The binder covered a mixed surface on DNA polymerase subunit beta from Spirosoma, possibly represented here by a single domain. A largely hydrophobic stretch of helix and strand lay beside a polar patch rich in charged side chains.

Target: MKTPTKPAINPAIEPIVREFKAALQDLYGDRLREVVLYGSYARGDYHDESDIDLMVVLNDERINTITEVFRLSDLTMNVILQYGKAISPLPVEARKYATSLMPVYQNARKEGFIL

Starting nanobody: QVQLVESGGGLVQAGGSLRLSCAASGIIFILYKMAWYRQDPGKQRALVARIIFTTYTKYDDSVKGRFTISRDNAKNTVHLQMNSLKPEDTAVYYCNAVESGTENEYWGQGTQVTVSS

Structure prediction before any mutation:
């Protein structure tokens, strides 16, 4: 198999993250701007106990992060129970994701890829 | 600056209970995977319990059914309810926070738990 010209999603987690993105699309509708895989699965240095880290970028000008984490918690639990993998979605408004100097956002912009 | 401050340790008789608390400051708490570790004398720190969000928990086998981890995202605290304590639970207990994605890791100073016969 030829090496792809851009990073490929690990086949072991690809159905999990695609299913989760579809559930986010149903939950958020037009509020959902993009879902970004970041962290060890994006870098390629994951191990068996690694969490699947997802940035959930929302079009809202402002969000309450705690509210959005609770809103998506049933989706997160269903995926974890179904697949036995920890998944860590992080909701963020698009402007903050694009401009924040916090390491979590800088690293996701640098190493992440859009699902 | 990130601070994790543990409390609730102490001396308790075997069969008793303790509730450990960890107050976090200097972080956006919801972004962190929170855990309790313990360190027996002369050993490396070992995971006791971890919590991601409000519902996903993982426990060391030796504490399942006896210990419960929980978090209060409004108060930026994580707790470890320790029931049916045994002398072998004697250790320094540490609060641990790991930032999602970056894996930057922070530790508290620890709180001593001593379980007497």
């Amino acid at each position: 198999m030829k090496t792809p010209t851009k990073p490929a999603i690990n086949p072991a987690i690809e159905p999990i993250v695609r299913e989760f993105k579809a559930a986010l699309q149903d939950l958020y509708g037009d509020r959902l701007r993009e879902v970004v895989l970041y962290g060890s699965y994006a870098r390629g240095d994951y191990h068996d106990e690694s969490d699947i880290d997802l940035m959930v970028v929302l079009n809202d000008e402002r969000i309450n992060t705690i509210t959005e984490v609770f809103r998506l918690s049933d989706l997160t639990m269903n995926v974890i129970l179904q697949y036995g993998k920890a998944i860590s979605p992080l909701p963020v408004e698009a402007r903050k994701y694009a401009t924040s100097l916090m390491p979590v956002y800088q690293n996701a912009r640098k190493e992440g890829f859009i699902l | 600056q990130v601070q994790l401050v543990e409390s609730g340790g102490g001396l308790v008789q075997a069969g008793g209970s303790l509730r450990l608390s960890c107050a976090a400051s200097g972080i956006i708490f919801i972004l962190y995977k929170m855990a309790w570790y313990r360190q027996d004398p002369g050993k490396q720190r070992a995971l006791v319990a971890r919590i991601i969000f409000t519902t996903y928990t993982k426990y060391d086998d030796s504490v399942k059914g006896r210990f419960t981890i929980s978090r209060d995202n409004a108060k930026n605290t994580v707790h470890l309810q320790m029931n049916s304590l045994k002398p072998e639970d004697t250790a320094v207990y540490y609060c641990n926070a790991v930032e999602s994605g970056t894996e930057n890791e922070y530790w508290g100073q620890g709180t001593q738990v001593t379980v007497s016969s």

Numbering runs sequentially along each chain and follows no antibody scheme. At the start, the binder's CDR1 lay against target L90, M102 and V104, its K33 paired with target D51 and D53, CDR2 covered the stretch around target V69 and I80, and CDR3 met target R43. All structures and binding effects were computed rather than measured, and may be mistaken. Each trial was compared with the parent, the best design up to that point.

## Trial 1: Y56W, E99M, S100I, G101Y

With Y56W, E99M, S100I and G101Y introduced, the predicted affinity fell. In the parent, CDR2's Y56 rested on target I80 and A86. In CDR3, E99 and S100 only grazed the target, while G101 made a backbone hydrogen bond to target R43. The variant could not be placed reliably. The added bulk may have crowded the interface, but no single edit could be blamed.

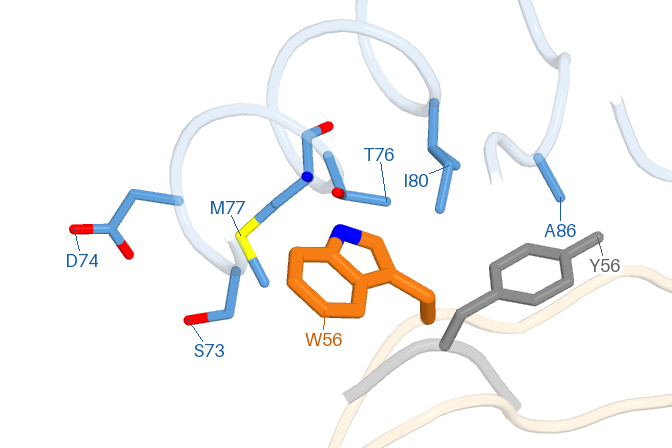
Y56W near target M77, I80 and A86, with the old side chain gray, the new one orange and target residues blue. Each close-up shows one of several predicted models, with close polar atoms joined by dashes; the text counts only contacts that most of the models share.

## Trial 2: I30M, R50E, I52R, G101N

Together, I30M, R50E, I52R and G101N were predicted to improve binding by a wide margin. In CDR1, I30 had only brushed target T65, whereas M30 lay against T65 and L90. In CDR2, R52 turned a marginal contact into a salt bridge with target D51 and also leaned on A86. N101 kept the backbone bond to target R43 and added contact with Y38 and D53. Binder position 50 made no steady contact before or after.

The pose shifted, costing K33 its salt bridges and bringing Y56 onto target M77. The credit could not be divided among the edits, and all four were carried into the new parent.

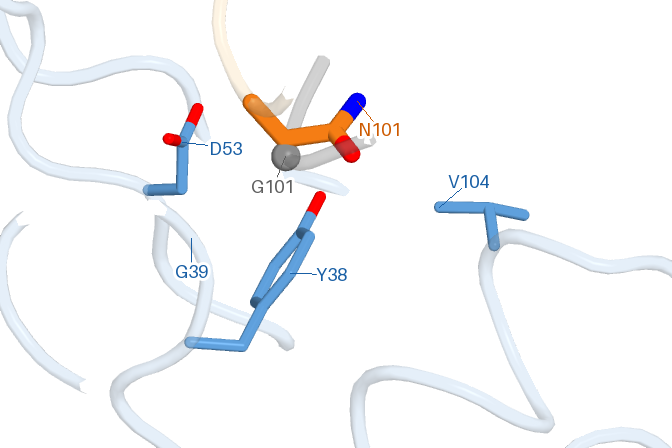
G101N beside target Y38, G39, D53 and V104.

## Trial 3: L31V

Applied to this parent, L31V was predicted to be highly detrimental to binding. L31 in CDR1 sat against target L90 and V104, and the valine variant had no dependable pose. Valine is also hydrophobic, but it is shorter and branches nearer the backbone, so it may not have reached those partners.

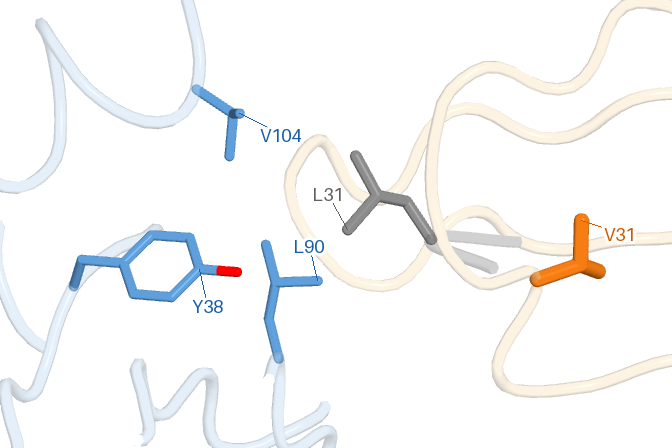
L31V with target Y38, L90 and V104.

## Trial 4: L31H

With L31H, the binder was expected to bind far less tightly. Leucine's contact with target L90 and V104 gave way to an uncertain placement. A flat, polar imidazole was plausibly a poor match for these aliphatic neighbours.

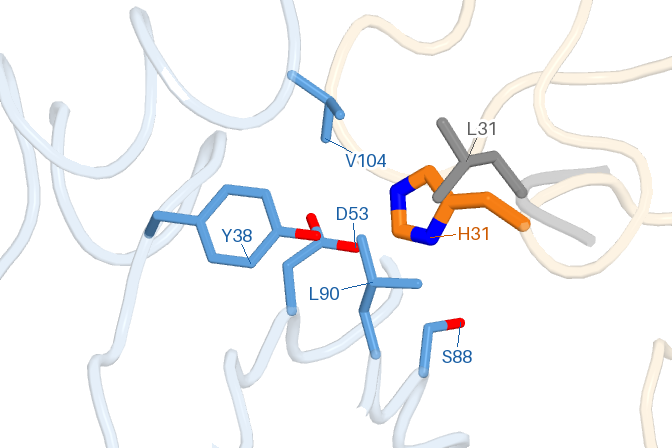
L31H among target Y38, D53, L90 and V104.

## Trial 5: S100D

With S100D introduced, the computed affinity dropped sharply. Since trial 2, the parent's S100 had lain against target D51 and hydrogen-bonded to D53. The variant found no convincing pose, perhaps because a larger, negatively charged side chain fitted badly beside these aspartates.

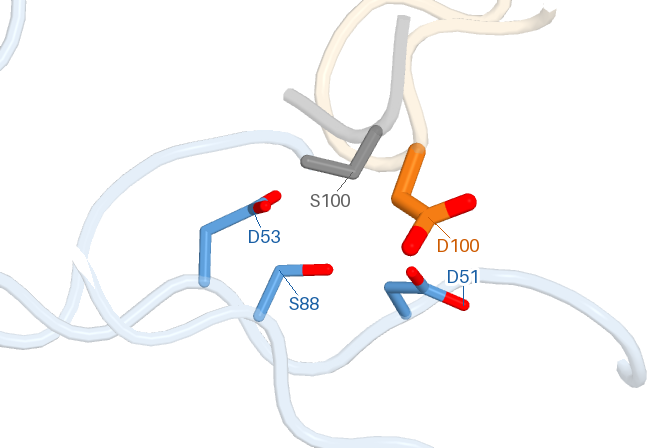
S100D laid onto the parent's pose, near target D51, D53 and S88.

## Trial 6: Y56F

Y56F made no real difference to predicted binding. Phenylalanine rested on target M77 and I80 just as tyrosine had, suggesting that the ring did the work and the hydroxyl added little. The parent kept Y56.

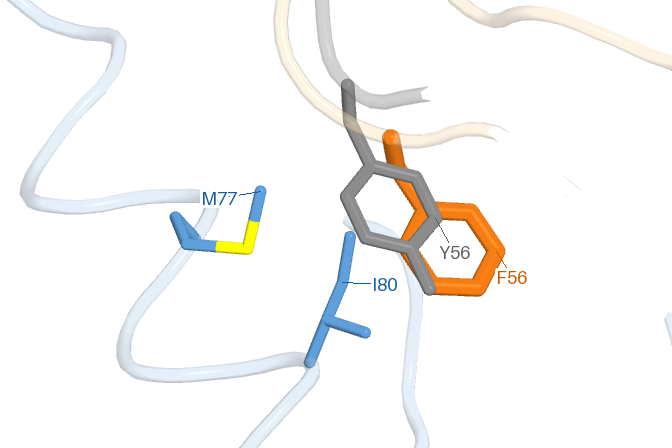
Y56F against target M77 and I80.

## Trial 7: I28V, F53M, S100R, N101D

The combination of I28V, F53M, S100R and N101D was predicted to be detrimental, and the pose shifted. V28 still touched target M102, while M53 kept target V69 but lost I66. R100 traded serine's contacts with target D51 and D53 for Y38, L90 and a hydrogen bond to the S88 backbone. D101 gained a salt bridge to target R43 and a hydrogen bond to N107, but left D53 and came close to the like-charged E111.

Repulsion and the lost aspartate contacts may have outweighed the gains, though no edit was isolated. The parent stayed.

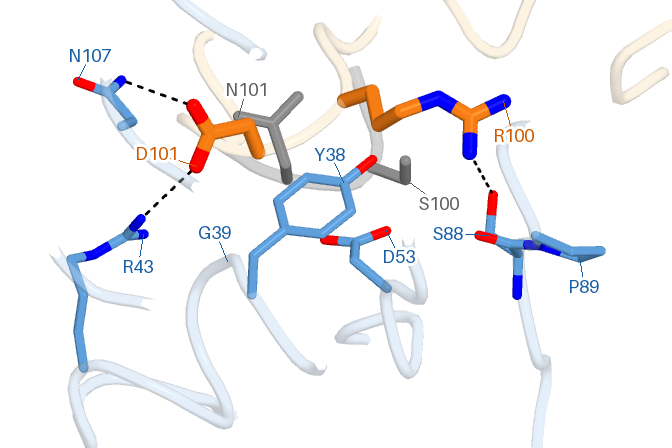
N101D and S100R among target Y38, R43, D53, S88 and N107.

## Trial 8: S100N

With S100N, much weaker binding was expected. The modelled complex became unreliable, with nothing clearly replacing serine's hydrogen bond to target D53. Asparagine is neutral and can donate hydrogen bonds, so charge alone seemed unlikely to explain this position's sensitivity. Size or geometry probably mattered too.

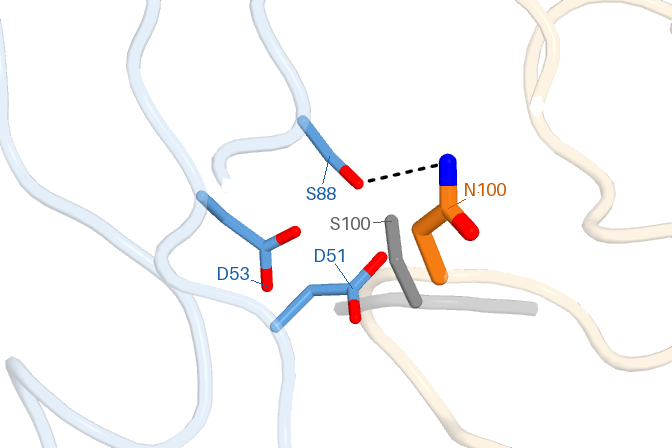
S100N next to target D51, D53 and S88.

## Trial 9: L31W

Once L31W was introduced, the predicted affinity fell steeply, and the binder had no well-defined position. The indole may have been too large for the space leucine filled against target L90 and V104. Hydrophobicity alone did not appear to be enough.

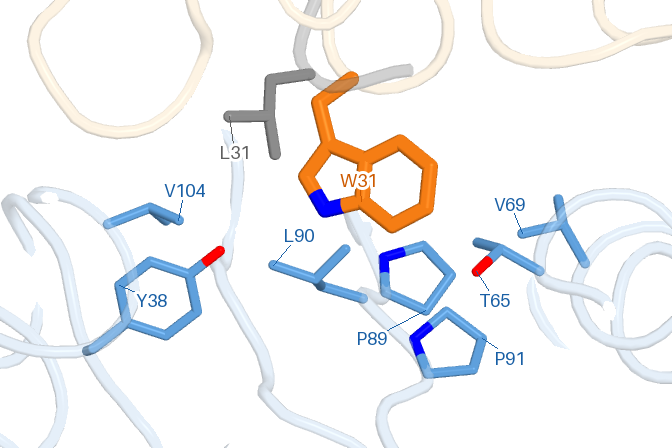
L31W laid onto the parent's pose, near target Y38, V69, L90 and V104.

## Trial 10: E103G

E103G was expected to impair binding severely. In the parent, this CDR3 glutamate lay against target H47 and hydrogen-bonded to H47 and S50. Glycine offered no side chain for these contacts and may also have loosened the loop. No trustworthy pose emerged.

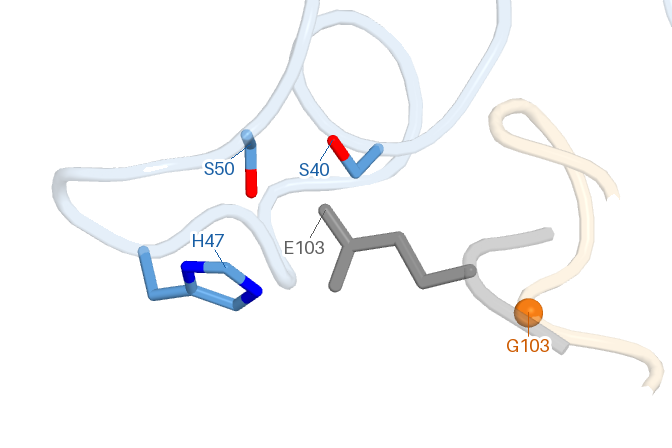
E103G near target S40, H47 and S50.

## Trial 11: R52P, Y56E, S100N, N101G

Applied together, R52P, Y56E, S100N and N101G were predicted to be very harmful, leaving the pose unresolved. The edits removed the arginine paired with target D51, the ring on M77 and I80, the serine bonded to D53 and the asparagine against Y38. S100N had already been very costly alone, so this result said little about the others.

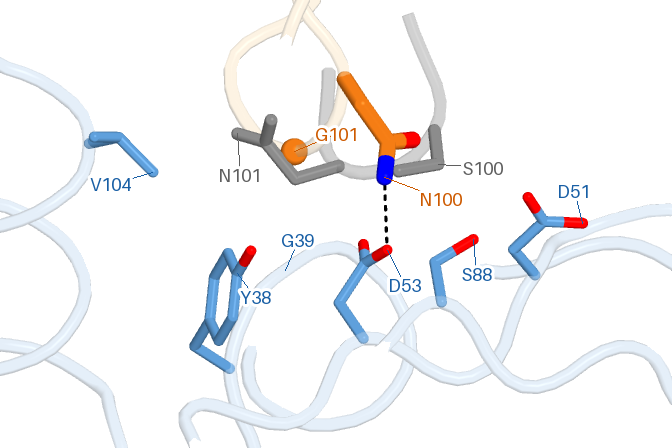
N101G and S100N with target Y38, D51, D53 and S88.

## Trial 12: S100H

With S100H, the binder was expected to hold the target far less tightly, and it could not be positioned with any certainty. Like aspartate and asparagine, histidine is polar but larger than serine. This strengthened the inference that a small hydroxyl side chain best fitted beside target D51 and D53.

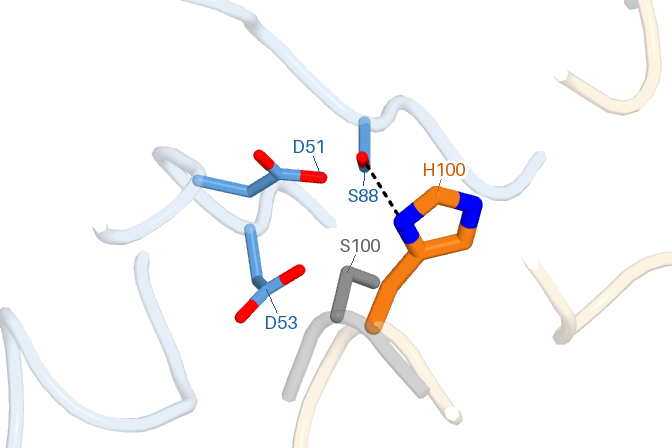
S100H beside target D51, D53 and S88.

## Trial 13: N101G

With N101G restoring the starting residue, the modelled affinity declined greatly and no reliable pose remained. Glycine had made the backbone bond to target R43 in the starting design, but it could not supply asparagine's side-chain contact with Y38 and D53. This single edit suggested that the parent depended on N101, without showing that it explained the whole gain in trial 2.

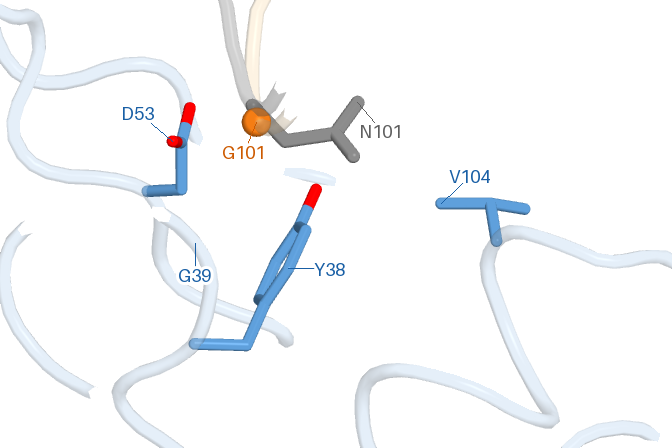
N101G near target Y38, G39, D53 and V104.

## Trial 14: L31P

L31P drastically weakened the computed binding, and the variant's placement was uncertain. Proline lacks leucine's reach toward target L90 and V104, and its ring may have distorted CDR1. Taken together, the substitutions here pointed to a need for leucine's particular shape.

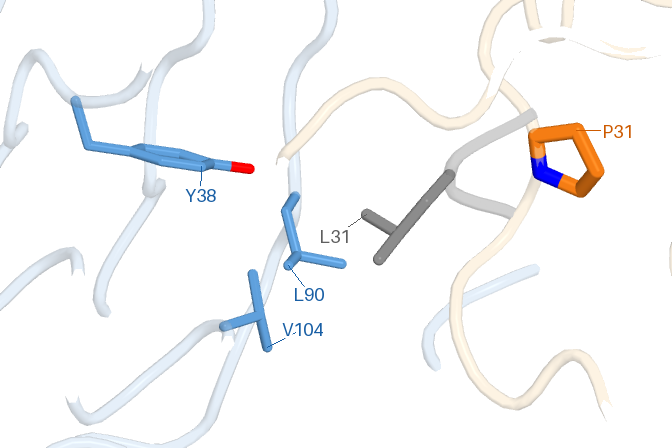
L31P with target Y38, L90 and V104.

## Trial 15: Y56G

In this binder, Y56G was predicted to be strongly detrimental. Tyrosine had covered target M77 and I80, whereas glycine made no lasting contact. Set beside the neutral Y56F, this implied that the ring's hydrophobic surface was what mattered.

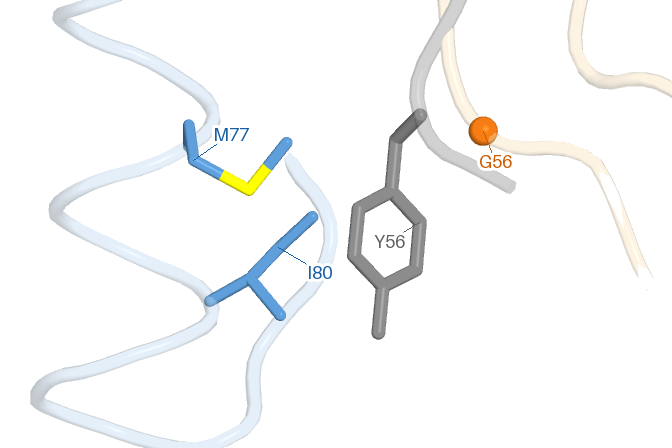
Y56G opposite target M77 and I80.

## Trial 16: T55Y

With T55Y, the binder was expected to bind more tightly. T55 in CDR2 had scarcely reached target F70, while tyrosine settled against it. The larger aromatic side chain probably buried more of that helix residue. Y55 was carried into the new parent.

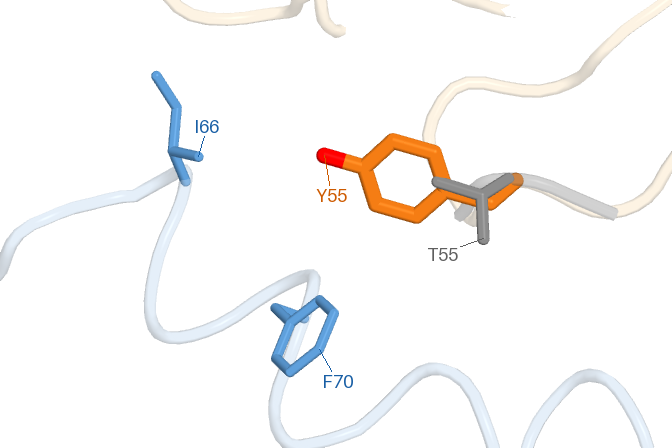
T55Y near target I66 and F70.

## Trial 17: F53V

With F53V introduced, the predicted affinity rose substantially. In this parent, F53 lay against target V69, S88 and P89. Valine kept only V69, while the neighbouring binder residue T54 gained contact with target T76. The smaller side chain may have let CDR2 seat better, though the contacts alone did not explain so large a gain. The edit was kept.

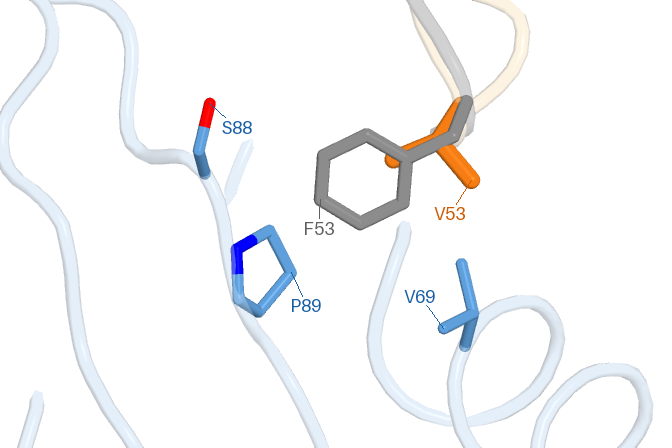
F53V with target V69, S88 and P89.

## The resulting design

The best design overall came from trial 17 and carried I30M, R50E, I52R, F53V, T55Y and G101N. It was predicted to bind far better than the start, with a confidently modelled interface. Framework residue N73 also touched target I66, while Y55 on target F70 was no longer among the clear contacts.

Final nanobody: QVQLVESGGGLVQAGGSLRLSCAASGIIFMLYKMAWYRQDPGKQRALVAEIRVTYYTKYDDSVKGRFTISRDNAKNTVHLQMNSLKPEDTAVYYCNAVESNTENEYWGQGTQVTVSS

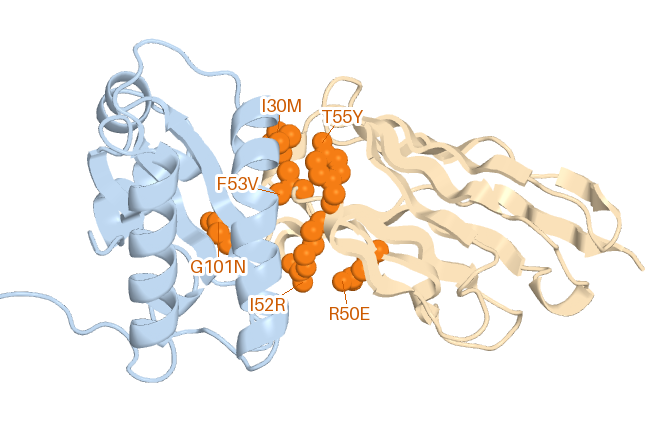
The final complex, with the target pale blue, the binder pale orange and side chains that differ from the start as orange spheres.

## What the target wanted

On the hydrophobic side, the predictions favored well-fitted side chains: leucine at binder position 31 against target L90 and V104, tyrosine or phenylalanine at 56 over M77 and I80, and a compact valine at 53 on V69. Tyrosine was preferred to threonine at 55. Binder I28, M30 and T54 completed this surface, though none was tested alone.

On the polar side, they favored a small serine at 100 bonded to target D53, asparagine at 101 against Y38 and D53, and glutamate at 103 on H47. Arginine at 52 supplied a salt bridge to target D51, although its own contribution was never isolated.

The predictions argued against changing the shape of binder residue 31, enlarging 100 or making it acidic, and reducing 56, 101 or 103 to glycine.